# Tuning a nanobody against a Burkholderiaceae membrane protein

The target is a Burkholderiaceae membrane protein, possibly just one domain of it: MPLRSLLRRAANCALAGAIGLAAAPAFARPGIDGVRFDPARTVRYQCDEGKQLTVRYFNSTDNQIAILRLDGKPLLFVSVLTGSGARYAHGAHLWITKGDEGMLEDLTKGENAPPVYANCRAVK

The starting binder is a 118-residue nanobody: EVQLQESGGGLVQAGGSLRLSCAASGSFFSLNVMGWYRQAPGKQREVVAVISPDGTAGYVDSVKGRFTISRDNAKNTVYLQMNSLKPEDTAVYYCNVTVRAGGRNREWGKGTLVTVSS

Computed backbone of the complex, before any changes:
Amino acid sequence: MPLRSLLRRAANCALAGAIGLAAAPAFARPGIDGVRFDPARTVRYQCDEGKQLTVRYFNSTDNQIAILRLDGKPLLFVSVLTGSGARYAHGAHLWITKGDEGMLEDLTKGENAPPVYANCRAVK
Amino acid sequence: EVQLQESGGGLVQAGGSLRLSCAASGSFFSLNVMGWYRQAPGKQREVVAVISPDGTAGYVDSVKGRFTISRDNAKNTVYLQMNSLKPEDTAVYYCNVTVRAGGRNREWGKGTLVTVSS
């Protein structure tokens, strides 16, 4: 299989078709190594200090991931255990959400450091 | 709950290497960000390196390029390979779950002493 087919973005596969004539693409759901995800949910956040963050959430039965754009780079965040809300990690970065609120922490900045993106709130 | 056992510390000359291990018990290891911390005499405990469940690592600037954190989720074990050791790396080293937001019980182990002689 060409490597390019594994990197093909599924962003276009969520297009809704008309009843009875829509040919669903063979890859309507994005997947990786046999794990199939529901179509992405994209949320834009407005945070303190004029910062903005776009997060794409992908869910399957047993897997939850998020793609965050930080400094122009898409980073894969994997779900981590939490009691309430949701938490996602990429190395030292921890994206924490509850409802429409979120914050991004850098775990190398010390336990008392303020979040890197504070008081993020989903827009529209 | 998670119980943690650090090992691999010792006395080493500057420029030397040590490999620390942390055996974890409990069901949370493979689902958490794990970290190595250190506490030098008279100083506060500080983070050294962290590793998310997928194996992506993060380091404080003072150890980048010298230390490597890794994990083996099948063995519930986290490692810290420490190379090019300096006297200022002398500390008791601890491993733990690295979760700051939302307040968490942090059960610290006894740690493992690393002494780097000049």

The site combines strands and loops. Target V78, V80 and L81 form a hydrophobic patch beside the nanobody's CDR1 and CDR2. The target's A89–A92 stretch faces CDR2, while its R87, E105, L107 and E111 meet CDR3.

Nothing here is measured: the structures are models, and every verdict on binding comes from a computed assessment of the interface. Each round mutates the current lead, the best design so far, and is judged against it. Numbering runs sequentially along each chain, without an antibody scheme.

## CDR3 and target L107

What does T98->I do in the nanobody's CDR3?

Prediction: binding is stronger, and the mutant becomes the current lead. Both side chains rest against target L107, but isoleucine drops the hydroxyl and adds hydrocarbon, which plausibly suits a leucine. The binder also repositions: its R104 gains a salt bridge with target E111, while its R100 leaves target E105 and L107 for R87. The gain may therefore not be purely local.

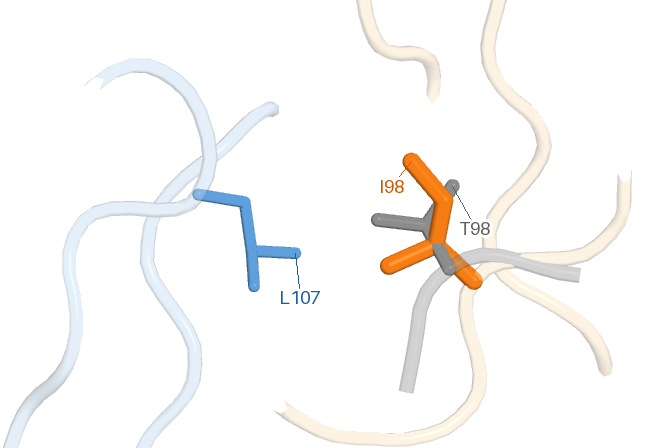
T98->I beside target L107, with the old side chain in gray, the new one in orange and target residues in blue. The close-ups each come from a single predicted structure, whose polar contacts are dashed; the description keeps to bonds found in a majority of the models.

How does V99->R fare next door?

Prediction: it binds more weakly, so the lead stands. Binder V99 only grazes target R87, and the arginine only grazes E111. The binder moves again, returning R100 to target E105 and L107 but losing its contact with R87 and the R104–E111 salt bridge. These trades do not clearly explain the decline.

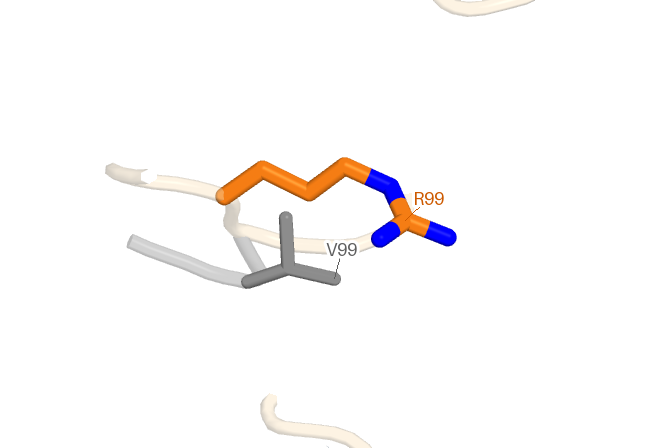
V99->R, with no target residue near enough to draw.

## CDR1 and its neighboring loops

What happens with F28->G in CDR1 and S52->A in CDR2?

Prediction: the pair strengthens binding, and both mutations carry forward. Glycine gives up the phenylalanine's contact with target L81. Alanine stays against target A89 but loses serine's hydrogen bond to the G91 backbone, which binder T56 now bonds to instead. Binder V33 and V99 gain contacts with target V80 and L94 respectively, while the R104–E111 salt bridge goes. Smaller side chains may let the loops settle closer, though this round cannot divide the credit.

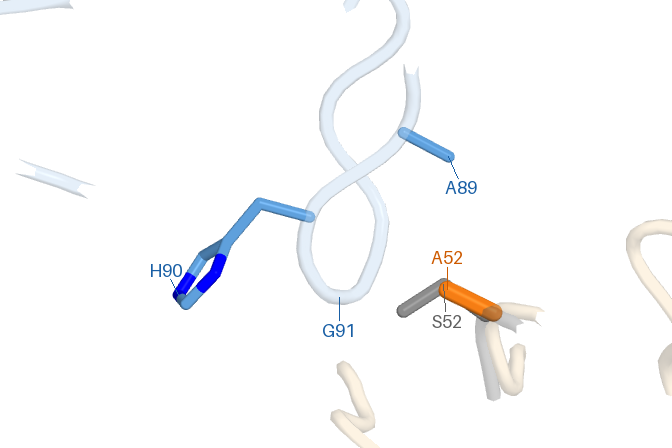
S52->A with target A89, H90 and G91.

And if N32->Q in CDR1 is combined with V99->R?

Prediction: binding strengthens, making this the current lead. Asparagine hardly reaches target L81, whereas the longer glutamine lies against it. Arginine at binder position 99 loses valine's contact with target L94 and only brushes E111. Binder R100, however, regains its salt bridge to target E105 and its contact with L107, adding a hydrogen bond to that leucine's backbone. It is tempting to credit Q32, but the lead has changed since V99->R was tried alone, so neither mutation is isolated.

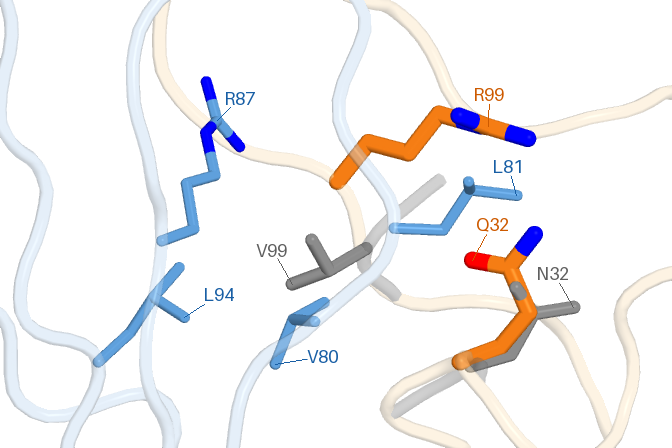
N32->Q and V99->R with target V80, L81, R87 and L94.

## CDR2 and the target's A89–A92 stretch

How does the lead respond to T56->Q in CDR2 plus A101->T in CDR3?

Prediction: binding is much weaker, and neither is kept. Glutamine still touches target H90 but lacks threonine's hydrogen bond to the G91 backbone. Binder T101 preserves alanine's backbone hydrogen bond to target R87 and adds contact with M103, while binder R100 loses its own backbone bond to R87. Either mutation could be responsible.

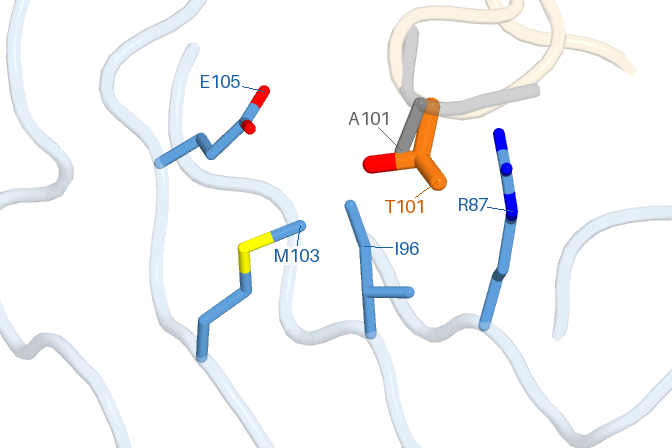
A101->T with target R87, I96, M103 and E105.

What about two tryptophans, Q32->W in CDR1 and V50->W in CDR2?

Prediction: far weaker binding, so the lead is unchanged. In the lead, binder Q32 touches target L81, and binder V50 sits against target A92 and L107. The mutant yields no reliable model of the complex, so its contacts are unknown. Crowding by either large ring is a reasonable guess.

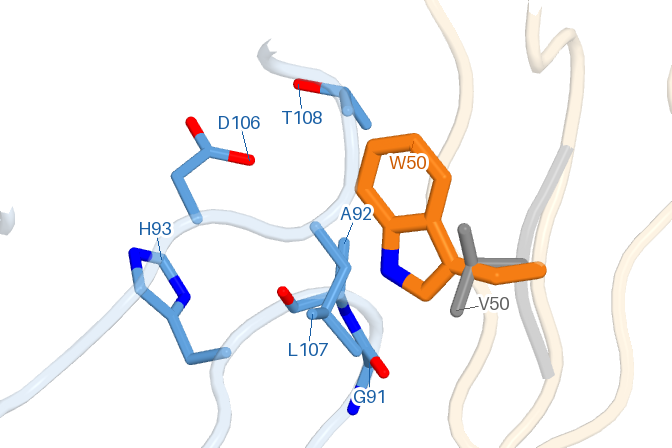
V50->W laid onto the earlier design's pose, with target G91–H93 and D106–T108.

What does T56->Q do by itself?

Prediction: binding falls sharply, and the mutation is dropped. Threonine contacts target H90 and hydrogen-bonds to the G91 backbone, while glutamine merely skims G91. Binder A52 also loses touch with target A89. This mutation is enough for a large loss without A101->T, probably because its longer side chain cannot reproduce the short hydroxyl's geometry.

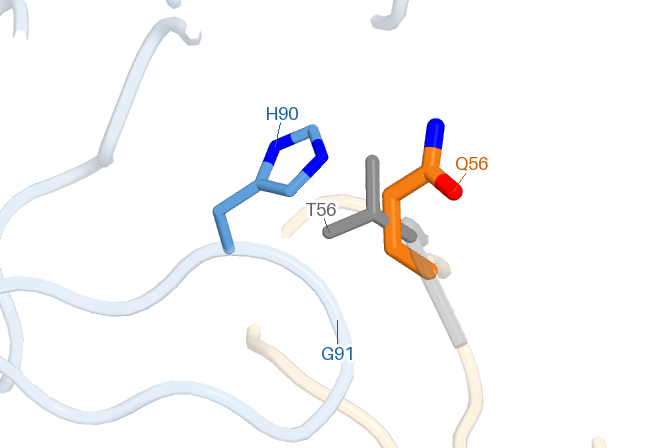
T56->Q with target H90 and G91.

How does A52->S, a return to the starting residue, compare?

Prediction: serine binds more weakly, so alanine stays. Serine keeps the contact with target A89 and recovers its hydrogen bond to the G91 backbone, but binder T56 loses its bond there. Binder R100 also loses its backbone bond to target R87 and its salt bridge to E105, and its positive charge ends up near R87's. The two hydroxyls may compete for G91, a reminder that a new hydrogen bond can cost an existing one.

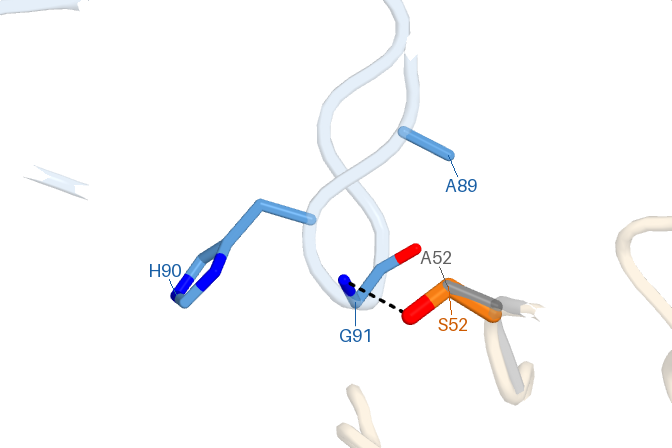
A52->S with target A89, H90 and G91.

## The hydrophobic patch and nearby positions

What comes of P53->I in CDR2?

Prediction: a large drop in binding leaves the lead in place. Binder P53 nestles against target V78 and V80, but the isoleucine version cannot be placed on the target with confidence. Both residues are nonpolar, so proline's compact shape or its restraint on the loop likely matters.

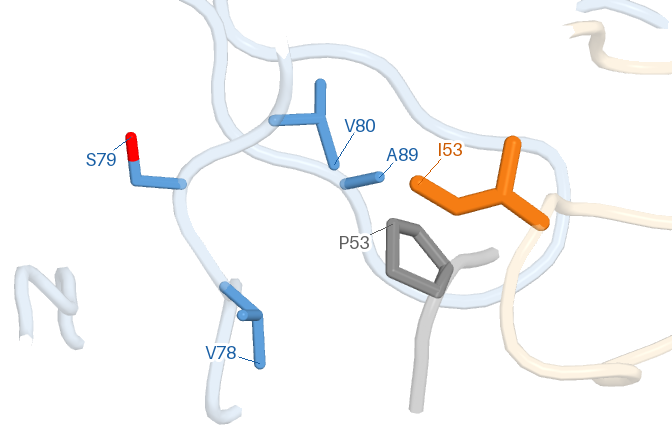
P53->I with target V78, S79, V80 and A89.

How do V33->A in CDR1 and A101->P in CDR3 work together?

Prediction: they bind far more weakly and are discarded. The lead's V33 touches target V80, and its A101 backbone bonds to target R87. The mutant has no dependable binding arrangement to inspect. Alanine may fall short of V80, and proline restricts the backbone and removes its amide hydrogen, but their effects cannot be separated.

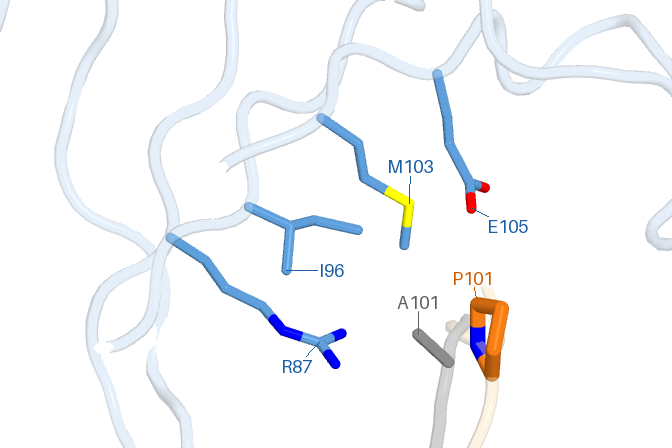
A101->P laid onto the earlier design's pose, with target R87, I96, M103 and E105.

What is the effect of V50->Y?

Prediction: binding weakens greatly, and the lead keeps valine. With tyrosine, the model finds no convincing fit. The space valine occupies by target A92 and L107 may be too tight for a ring.

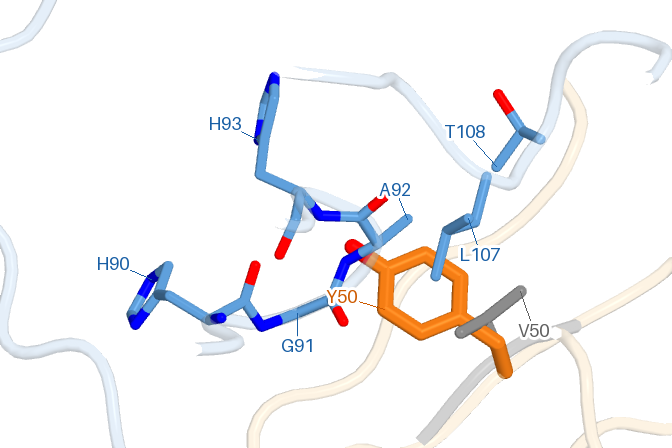
V50->Y laid onto the earlier design's pose, with target H90–H93, L107 and T108.

Does Y59->F in CDR2 make a difference?

Prediction: binding is essentially unchanged, and the lead is retained. Either ring makes only glancing contact with target T108, so the hydroxyl appears to contribute little at this edge.

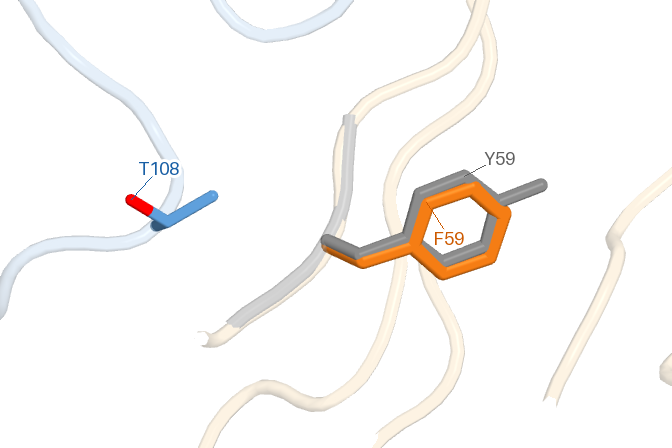
Y59->F with target T108.

What does V33->W bring to CDR1?

Prediction: much weaker binding, so it is not adopted. Binder V33 meets target V80 in the lead, while the tryptophan version gives no trustworthy complex. The ring probably needs more room than the site offers.

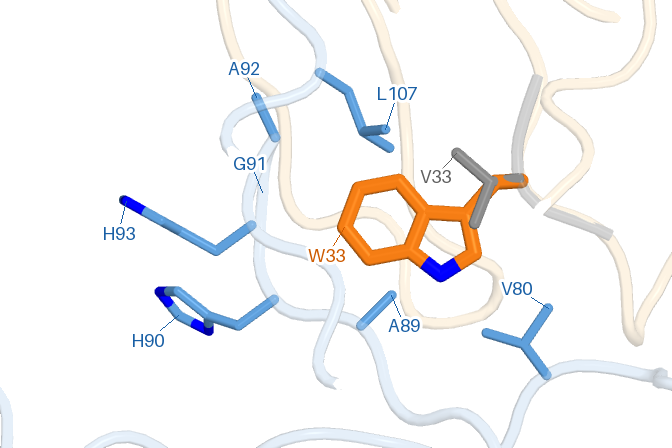
V33->W laid onto the earlier design's pose, with target V80, A89–H93 and L107.

How does V50->L, one carbon larger, perform?

Prediction: binding is far weaker, and valine remains. The mutant's placement is too uncertain to say what replaces the contacts with target A92 and L107. Together with the tyrosine result, this suggests that size and branching matter here, beyond hydrophobicity.

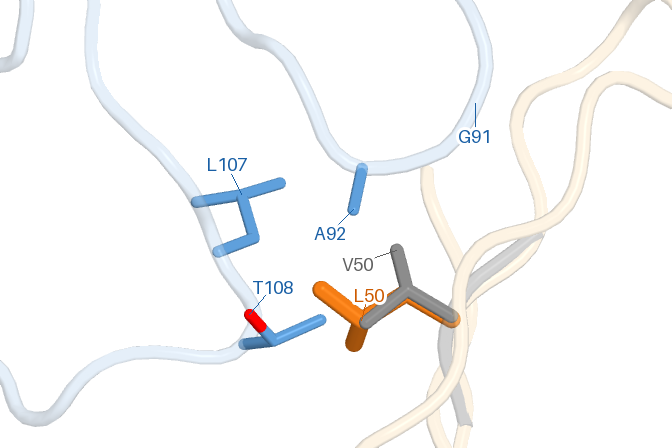
V50->L laid onto the earlier design's pose, with target G91, A92, L107 and T108.

What follows from P53->W with A101->W?

Prediction: binding drops steeply, and the pair is set aside. The lead uses P53 against target V78 and V80, and A101's backbone against R87. No credible complex emerges for the mutant. Losing proline could suffice, as with isoleucine, so the effect of W101 is unresolved.

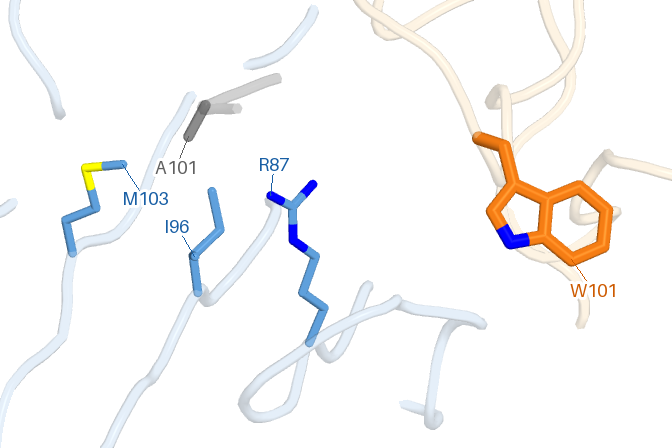
A101->W laid onto the earlier design's pose, with target R87, I96 and M103.

What about T56->I and G58->Q, both in CDR2?

Prediction: this combination binds much more weakly, and the lead holds. Isoleucine has no hydroxyl to bond with target G91, and glutamine adds bulk where glycine lightly touches target G91, A92 and T108. Either could disrupt the fit, but the modelled complex is too uncertain to tell.

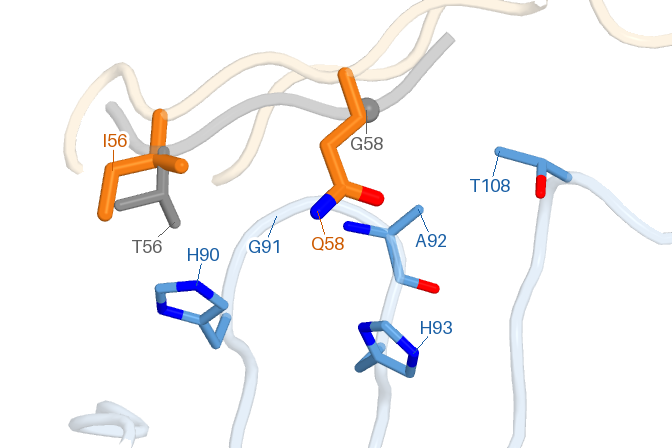
T56->I and G58->Q with target H90–H93 and T108.

## The whole interface

The best design is the lead from round four, carrying F28->G, N32->Q, S52->A, T98->I and V99->R. Its predicted binding is far stronger than the start's, and its interface is modelled with confidence.

Its sequence is: EVQLQESGGGLVQAGGSLRLSCAASGSGFSLQVMGWYRQAPGKQREVVAVIAPDGTAGYVDSVKGRFTISRDNAKNTVYLQMNSLKPEDTAVYYCNVIRRAGGRNREWGKGTLVTVSS

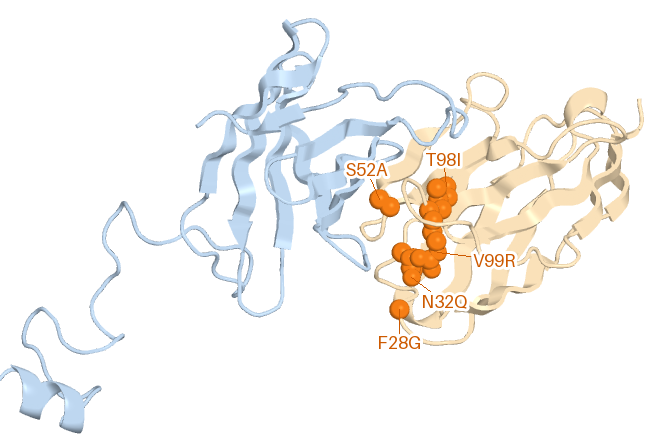
The final complex, with the target in pale blue, the binder in pale orange and side chains that differ from the start as orange spheres.

The predictions favor compact, closely fitting side chains at the center: binder V33 and P53 against the target's V78/V80 patch, A52 against A89, and V50 against A92 and L107. They also favor a short hydroxyl at binder position 56 to bond with the target's G91 backbone, and hydrophobic isoleucine at 98 against L107.

Around that center, the favored design holds target L81 through binder L31's backbone and the side chains of L31 and Q32. Binder R100 supplies a positive charge for target E105, and the backbones of R100 and A101 bond to target R87. These contacts look worth preserving, though their individual contributions are not isolated.

The predictions argue against extra bulk at binder positions 33 and 50, replacing P53 or T56, and putting a competing hydroxyl at position 52.